# A nanobody against a Marinobacter cAMP-binding domain

A histidine sits in a target loop just past the end of a helix, where the starting nanobody meets it with two aromatic rings, a threonine and an aspartate. The target is a Marinobacter cAMP-binding domain, of the kind found in CRP and the regulatory subunits of cAMP-dependent protein kinases.

Target: MSPAWNHCVPEKKIEVVMGWRIPEALKERSGQADAGKSVDPFSICNMCSISVSVFKSENLYAEGDAAGHVFVVKSGLCFSFRYDEDGRRQIIDLAFPGDFAGLEALTQRRFVSSVSALTQAELVAYPVDDFTRQCYAEPALSRALVECIAKEHAILTKRLMGVAHSPASQRIAHFLLEVRSRALASSKLHPVSESARNRALITANGDFNLKLPQAIIADTLGLSIVHVSRTLSKLKEDGLIEDSSAGLRYRNLDGLKELALWEGVSPWLEAG

Starting nanobody: EVQLVESGGGLVQAGGSLRLSCVASGITSGLFFMAWYRQPPGNERDWVATIIVFFIDYADSVKGRFTVSRDNAKNTLYLQMNSLEPEDTATYYCWDARGDIWGQGTLVTVSS

In silico complex, binder last:
Amino acid sequence: MSPAWNHCVPEKKIEVVMGWRIPEALKERSGQADAGKSVDPFSICNMCSISVSVFKSENLYAEGDAAGHVFVVKSGLCFSFRYDEDGRRQIIDLAFPGDFAGLEALTQRRFVSSVSALTQAELVAYPVDDFTRQCYAEPALSRALVECIAKEHAILTKRLMGVAHSPASQRIAHFLLEVRSRALASSKLHPVSESARNRALITANGDFNLKLPQAIIADTLGLSIVHVSRTLSKLKEDGLIEDSSAGLRYRNLDGLKELALWEGVSPWLEAG
Amino acid sequence: EVQLVESGGGLVQAGGSLRLSCVASGITSGLFFMAWYRQPPGNERDWVATIIVFFIDYADSVKGRFTVSRDNAKNTLYLQMNSLEPEDTATYYCWDARGDIWGQGTLVTVSS
Repeated sequence: MSPAWNHCVPEKKIEVVMGWRIPEALKERSGQADAGKSVDPFSICNMCSISVSVFKSENLYAEGDAAGHVFVVKSGLCFSFRYDEDGRRQIIDLAFPGDFAGLEALTQRRFVSSVSALTQAELVAYPVDDFTRQCYAEPALSRALVECIAKEHAILTKRLMGVAHSPASQRIAHFLLEVRSRALASSKLHPVSESARNRALITANGDFNLKLPQAIIADTLGLSIVHVSRTLSKLKEDGLIEDSSAGLRYRNLDGLKELALWEGVSPWLEAG
Repeated sequence: EVQLVESGGGLVQAGGSLRLSCVASGITSGLFFMAWYRQPPGNERDWVATIIVFFIDYADSVKGRFTVSRDNAKNTLYLQMNSLEPEDTATYYCWDARGDIWGQGTLVTVSS
């Protein structure tokens, strides 16, 4: 396997193909790290990681696009989705800071779902060949991927059970707790700066600092917007949640957990 | 199960340097989602630095002075702290995102 440092294309090509905005600083990093003087061709992955920005409501990629990269969210919030034949949207999952997007690139030539930014998002893009090479070079990376996939599988399993067997109030309560838990974990991984310009997804008090559109909740949980609206109003009347100017306050976590039959985001890991 | 043990703290004069270590045991998935935090005496924990796979970022207060590195063969995360200031006095913790595991911390005291 030849080294791929010559295969690290300028960010311009990636930006054009996928519509990403590449920070100006990255356009200049093609200069001079190991500019032919190093004889270590296996350092290639550090030369191929690319920071990308996706504006709110824009796609990182669309279903059917060439699956040439794996992504990790640095900041902001993304979601994956598909459309059915009638144009109805199903949201598959959310991607919080520290989550991967586009892992199907490891096994598929084209993306099987779309990913969009719910808030402006910053990600790191890794060319799939370089990422795969690193998985072989560091088997611990492969294990980290398996753990991430297993966590997502547990989350989706819980949602599938909810869609099949749970009333709307339980599904919505569980979803609100799930997103809170994931945002809290993400905030510890890469907190925003103290600057007001970099708003966190979650406040220090554990309140969600983003207004989730009711359509996002509906399309994730298989509910109508009307049903979501009514259920959210009931949760507010019962004192479980409250609107804030920036998002959502969790007024009674224990009550919400009881309604949700909450067992945590990843019960397999909590048992250990 | 995952355990994190920090070491390398101690007393150092302003302008000096220290290197902290965080050794992970009980899990073999590598140090790909990690952070350093510090807790100054009487204050809340403050974020210091983050590693997400190969991406590294730092709090503004430590940029240019602190450097994170990783040796996955030894399951060890390092924090090299240069040009230390009395305001850097704190208990330093490493944190593993996937297990939501904190270490017990190592105390760094910077004297003027």

Every structure and every shift in binding described here is computed, and none has been checked by experiment. Numbering runs sequentially along each chain, without an antibody scheme.

## 1. Arg98Asn

Arg98, in the nanobody's CDR3, forms a salt bridge with Glu147 on a target helix. Asparagine is predicted to leave stability about the same, so the starting design remains the current lead. Asn98 hydrogen-bonds to target Lys151, perhaps trading one polar contact for another of similar worth.

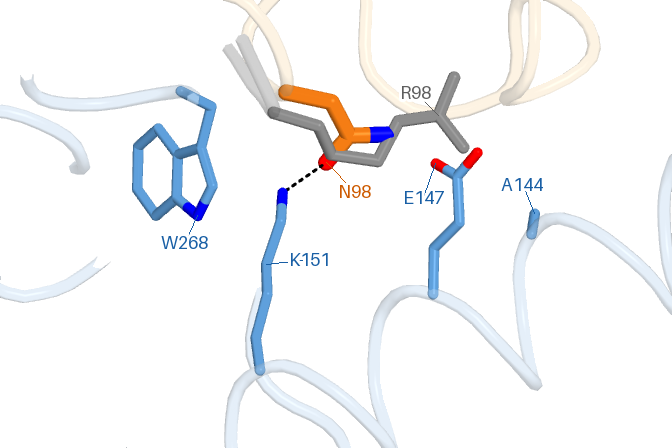
Arg98Asn, with the old side chain gray, the new one orange, and target Ala144, Glu147, Lys151 and Trp268 blue. The close-ups each come from a single predicted structure, whose polar contacts are dashed; the text follows the consensus of the predictions, so the two can differ.

## 2. Ser29Tyr

In CDR1, Ser29 lies against target Arg143 and Ala144 and hydrogen-bonds to Glu147. Predicted stability hardly moves with tyrosine, and serine stays. Tyr29 and binder Arg98 now both rest on Glu147, which may offset the lost contacts.

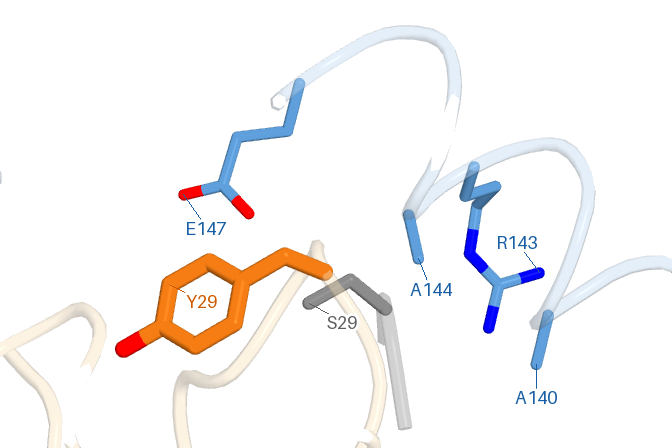
Ser29Tyr beside target Ala140, Arg143, Ala144 and Glu147.

## 3. Val53Phe

Val53 of CDR2 touches Phe100 on a target strand. Phenylalanine is predicted to destabilize the complex and is dropped. The mutant cannot be placed reliably, so crowding by the larger ring is only a guess.

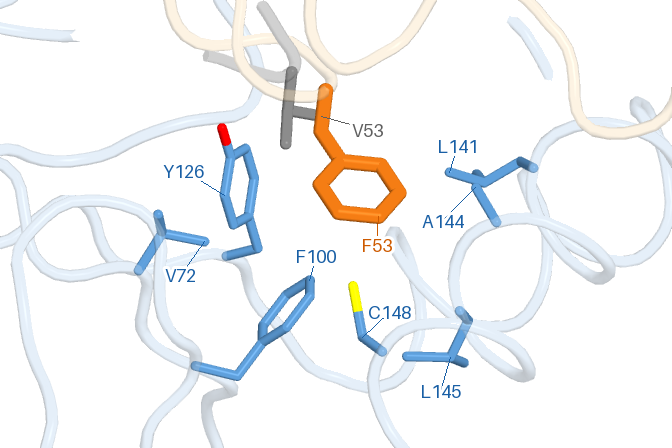
Val53Phe among target Val72, Phe100, Tyr126 and Leu141.

## 4. Asp57Thr

Asp57, also in CDR2, leans on the target's loop histidine, His190, and hydrogen-bonds to it. The prediction for threonine is a destabilized complex, and aspartate is retained. No dependable pose emerges, though a neutral, branched side chain plausibly suits the histidine less than a carboxylate does.

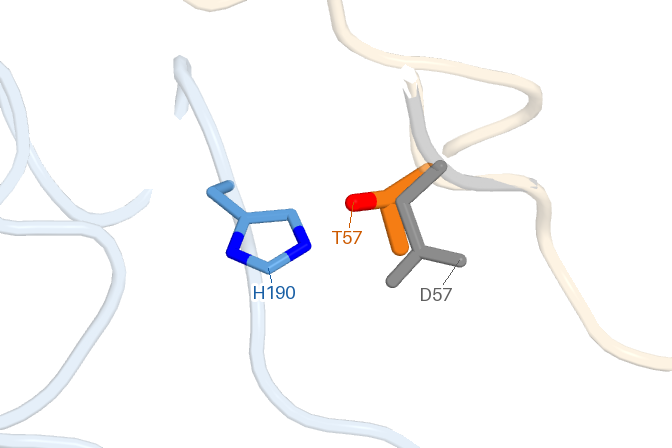
Asp57Thr laid onto the earlier design's pose, beside target His190.

## 5. Ala97Tyr

Ala97 in CDR3 only grazes target Leu189. Tyrosine is predicted to stabilize the complex, and this mutant becomes the current lead. Tyr97 lies across target Ala185 and Leu189, suggesting that its full length covers a helical surface beyond alanine's reach.

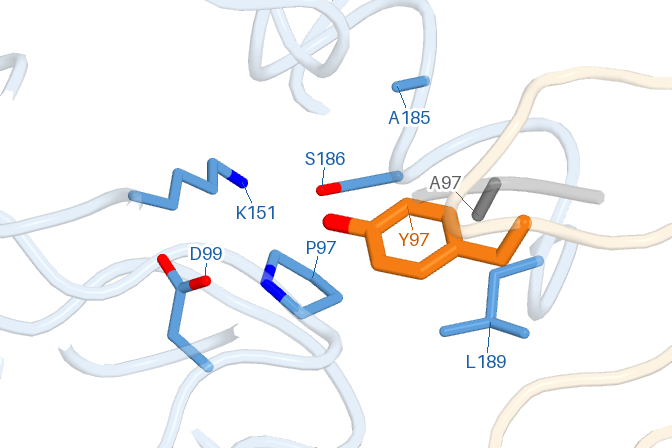
Ala97Tyr with target Pro97, Asp99, Ala185 and Leu189.

## 6. Gly99Arg

Nearby, binder Gly99 makes only glancing contact with target Trp268. Arginine joins the current lead, as it is predicted to stabilize the complex. Its salt bridge to target Glu147 is the likely reason, although CDR2 also resettles, with binder Val53 reaching target Phe131 and binder Ile52 leaving Leu189.

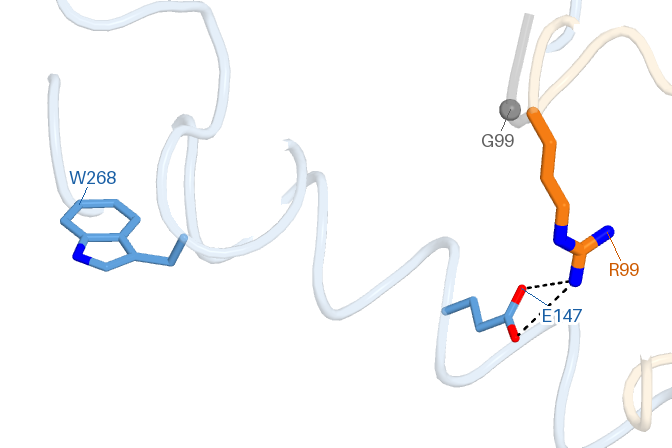
Gly99Arg with target Glu147 and Trp268.

## 7. Phe55Glu

Phe55 of CDR2 covers target strand residues Lys74, Val124 and Tyr126, and its backbone hydrogen-bonds to that tyrosine. Glutamate is predicted to destabilize the complex severely and is discarded. Glu55 still touches Val124 and bonds to Tyr126, but loses Lys74 despite their opposite charges. This patch apparently prefers a broad nonpolar face.

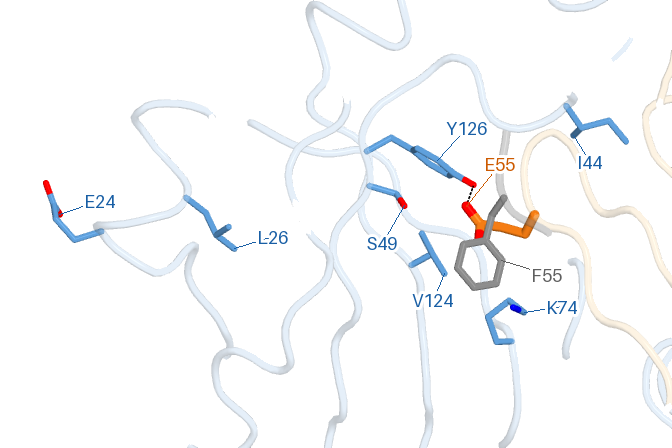
Phe55Glu against target Lys74, Val124 and Tyr126.

## 8. Phe33Trp

In CDR1, Phe33 contacts target Phe100 and Cys148. The substitution is predicted to stabilize the complex and is carried forward with Tyr97 and Arg99. Trp33 keeps both contacts, adds target Gly98, Ala144 and Leu189, and hydrogen-bonds to the Gly98 backbone. The indole probably fills the space between strand and helices better, while supplying a donor that phenylalanine lacks.

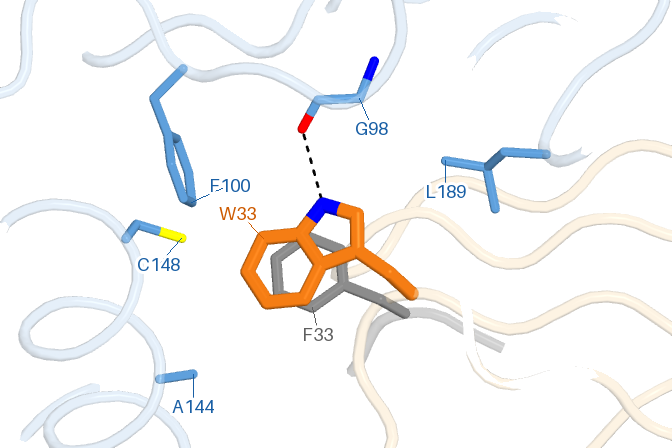
Phe33Trp among target Gly98, Phe100, Ala144, Cys148 and Leu189.

## 9. Phe54Leu

Phe54 of CDR2 nestles among target Met47, Tyr126, Phe131, Gln134 and Leu141. With leucine the modelled complex is destabilized, so phenylalanine stays. Leu54 reaches only Met47 and Tyr126, and seems too small to span this largely hydrophobic pocket.

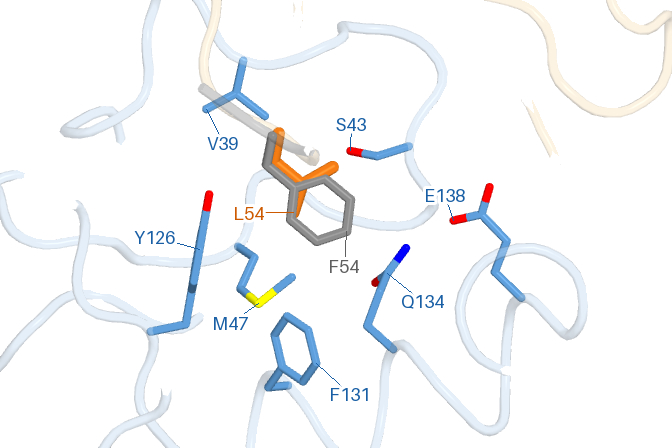
Phe54Leu with target Met47, Tyr126, Phe131 and Gln134.

## 10. Met34Val

Met34 of CDR1 scarcely reaches target Leu189. Valine makes no appreciable difference to predicted stability and is not adopted. It is just as peripheral, which probably explains the tolerance, despite a few contacts shifting elsewhere.

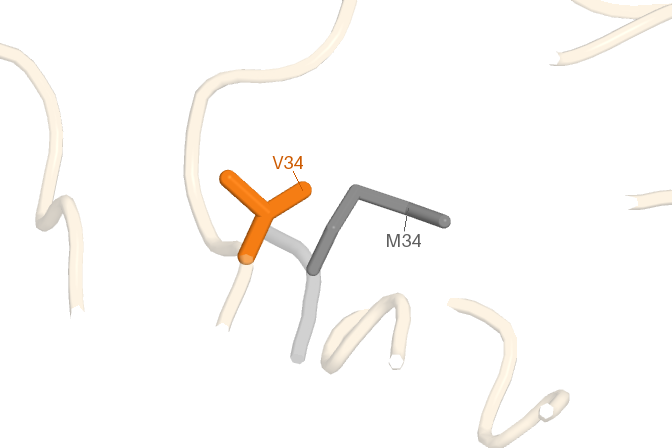
Met34Val, with no target residue close enough to be drawn.

## 11. Phe55Pro

In the current lead, Phe55 rests on target Lys74, Val124 and His190. A large destabilization is predicted for proline, and the ring of phenylalanine is kept. Pro55 merely brushes Val124, and a new salt bridge from binder Asp57 to Lys74 does not compensate. As with glutamate, losing the aromatic face is the likely cost, and proline may also strain the loop.

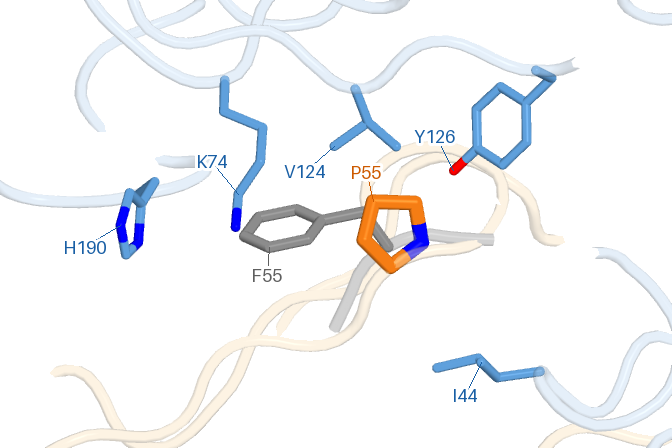
Phe55Pro near target Lys74, Val124, Tyr126 and His190.

## 12. Asp57His

Binder Asp57 still holds target His190 through packing and a hydrogen bond. Histidine is predicted to destabilize the complex, leaving the current lead unchanged. His57 preserves both interactions, but binder Thr50 and Phe55 lose touch with His190. Taken with the threonine mutant, this suggests that a compact, negatively charged partner fits best.

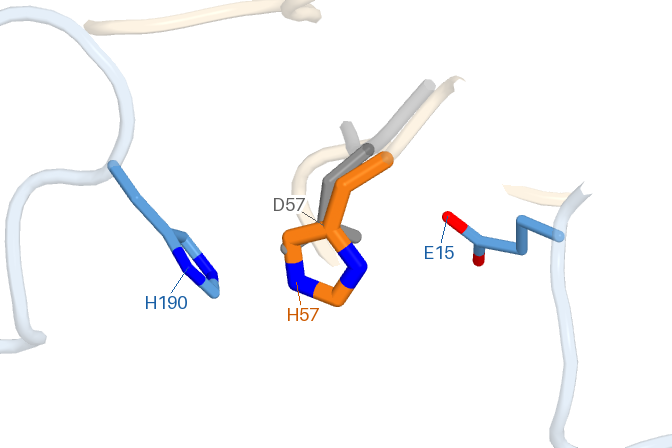
Asp57His with target Glu15 and His190.

## 13. Tyr97Asp

Binder Tyr97 spans target Ala185 and Leu189. Aspartate destabilizes the computed complex and is set aside. Asp97 keeps only Leu189, while binder Arg98 loses its packing and backbone hydrogen bond with target Glu147 and approaches the like-charged Lys151. Both the reduced coverage and the disturbed neighbour may contribute.

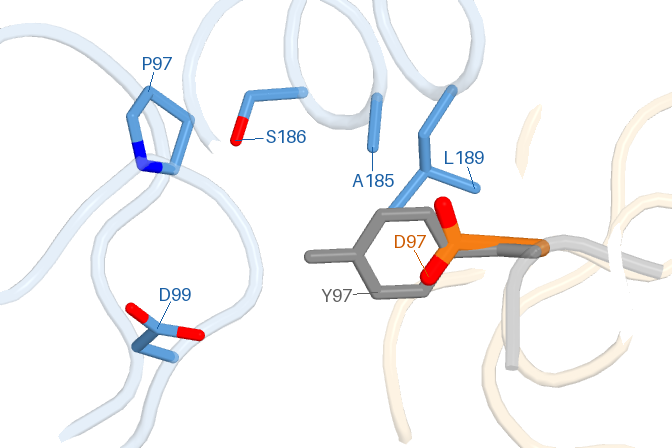
Tyr97Asp near target Asp99, Ala185, Ser186 and Leu189.

## 14. Phe32Leu

Phe32 of CDR1 lies along a target helix, over Ala140, Leu141 and Ala144. Leucine is predicted to destabilize the complex greatly, so Phe32 remains. Leu32 gives up Ala140, and the hydrogen bond from framework Asn72 to target Glu138 disappears. The small alanines probably leave a shallow surface that a flat ring covers better.

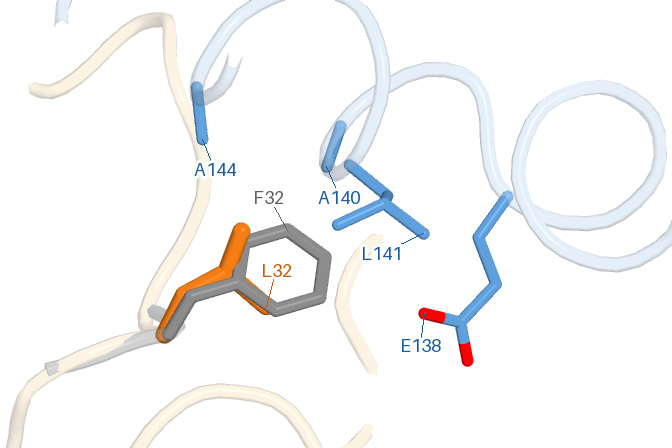
Phe32Leu against target Glu138, Ala140, Leu141 and Ala144.

## 15. Ile52Thr

Ile52 of CDR2 fits against target Gly98, Leu189 and His190. Threonine brings a steep predicted destabilization and is not kept. The mutant's placement is too uncertain to read contacts from, but a shorter side chain could leave a gap and bury an unpaired hydroxyl.

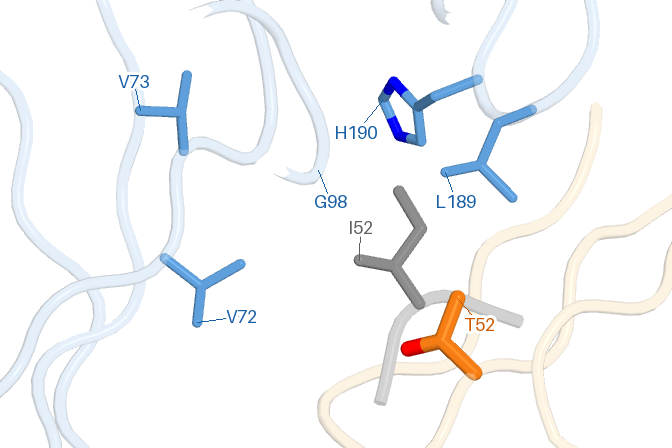
Ile52Thr among target Val72, Gly98, Leu189 and His190.

## 16. Tyr97Phe

This substitution removes just the hydroxyl from binder Tyr97, which sits on target Ala185 and Leu189. It is predicted to destabilize the complex strongly, and tyrosine stays. Phe97 hardly meets Ala185, the pose shifts, and binder Thr50 and Phe55 come away from target His190. A ring alone appears insufficient, although Tyr97 shows no hydrogen bond to the target, so the contacts do not explain why the hydroxyl matters this much.

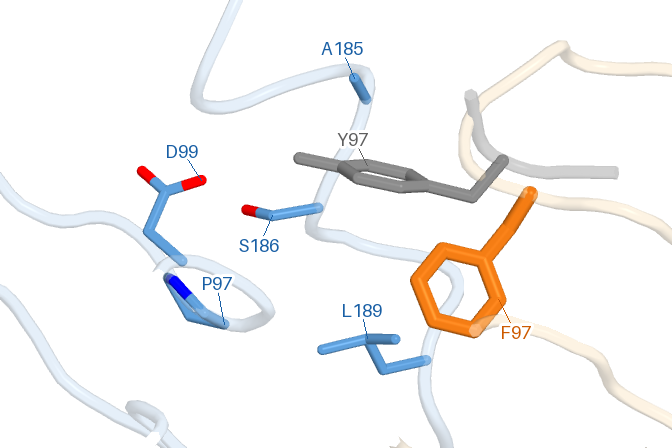
Tyr97Phe with target Pro97, Asp99, Ala185, Ser186 and Leu189.

## What this target wants from a binder

The best design combines Phe33Trp + Ala97Tyr + Gly99Arg. It is predicted to form a far more stable complex than the starting nanobody, with a confidently modelled interface.

Final nanobody: EVQLVESGGGLVQAGGSLRLSCVASGITSGLFWMAWYRQPPGNERDWVATIIVFFIDYADSVKGRFTVSRDNAKNTLYLQMNSLEPEDTATYYCWDYRRDIWGQGTLVTVSS

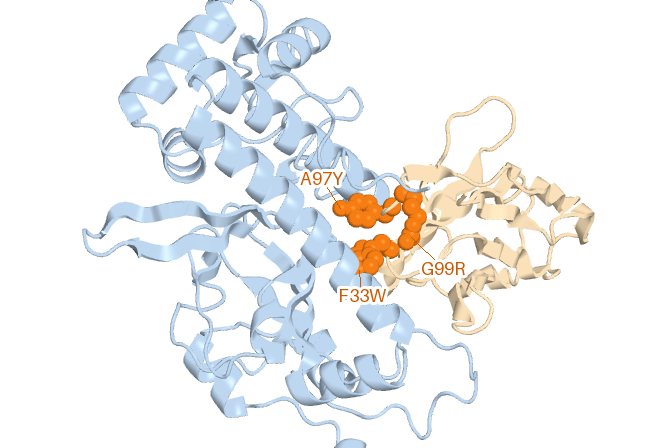
The whole final complex, target pale blue and binder pale orange, with the substituted side chains Trp33, Tyr97 and Arg99 as orange spheres.

The predictions favor a largely aromatic binder surface: tryptophan at 33 to pack and bond to the backbone of target Gly98, phenylalanines at 32, 54 and 55, and specifically tyrosine at 97. Among these rings, aliphatic Ile52 and Val53 are preferred to the replacements tried. On the polar side, they favor aspartate at 57 for target His190 and arginine at 99 for target Glu147. Binder positions 29, 34 and 98 each tolerate the one alternative tested.

The changes to avoid most, by predicted cost, are leucine at 32, threonine at 52, glutamate or proline at 55, and phenylalanine at 97. Enlarging Val53, shrinking Phe54, replacing Asp57 or putting aspartate at 97 is also disfavored. Hydrophobic character alone does not appear to satisfy this site, where even conservative substitutions can lose the modelled fit.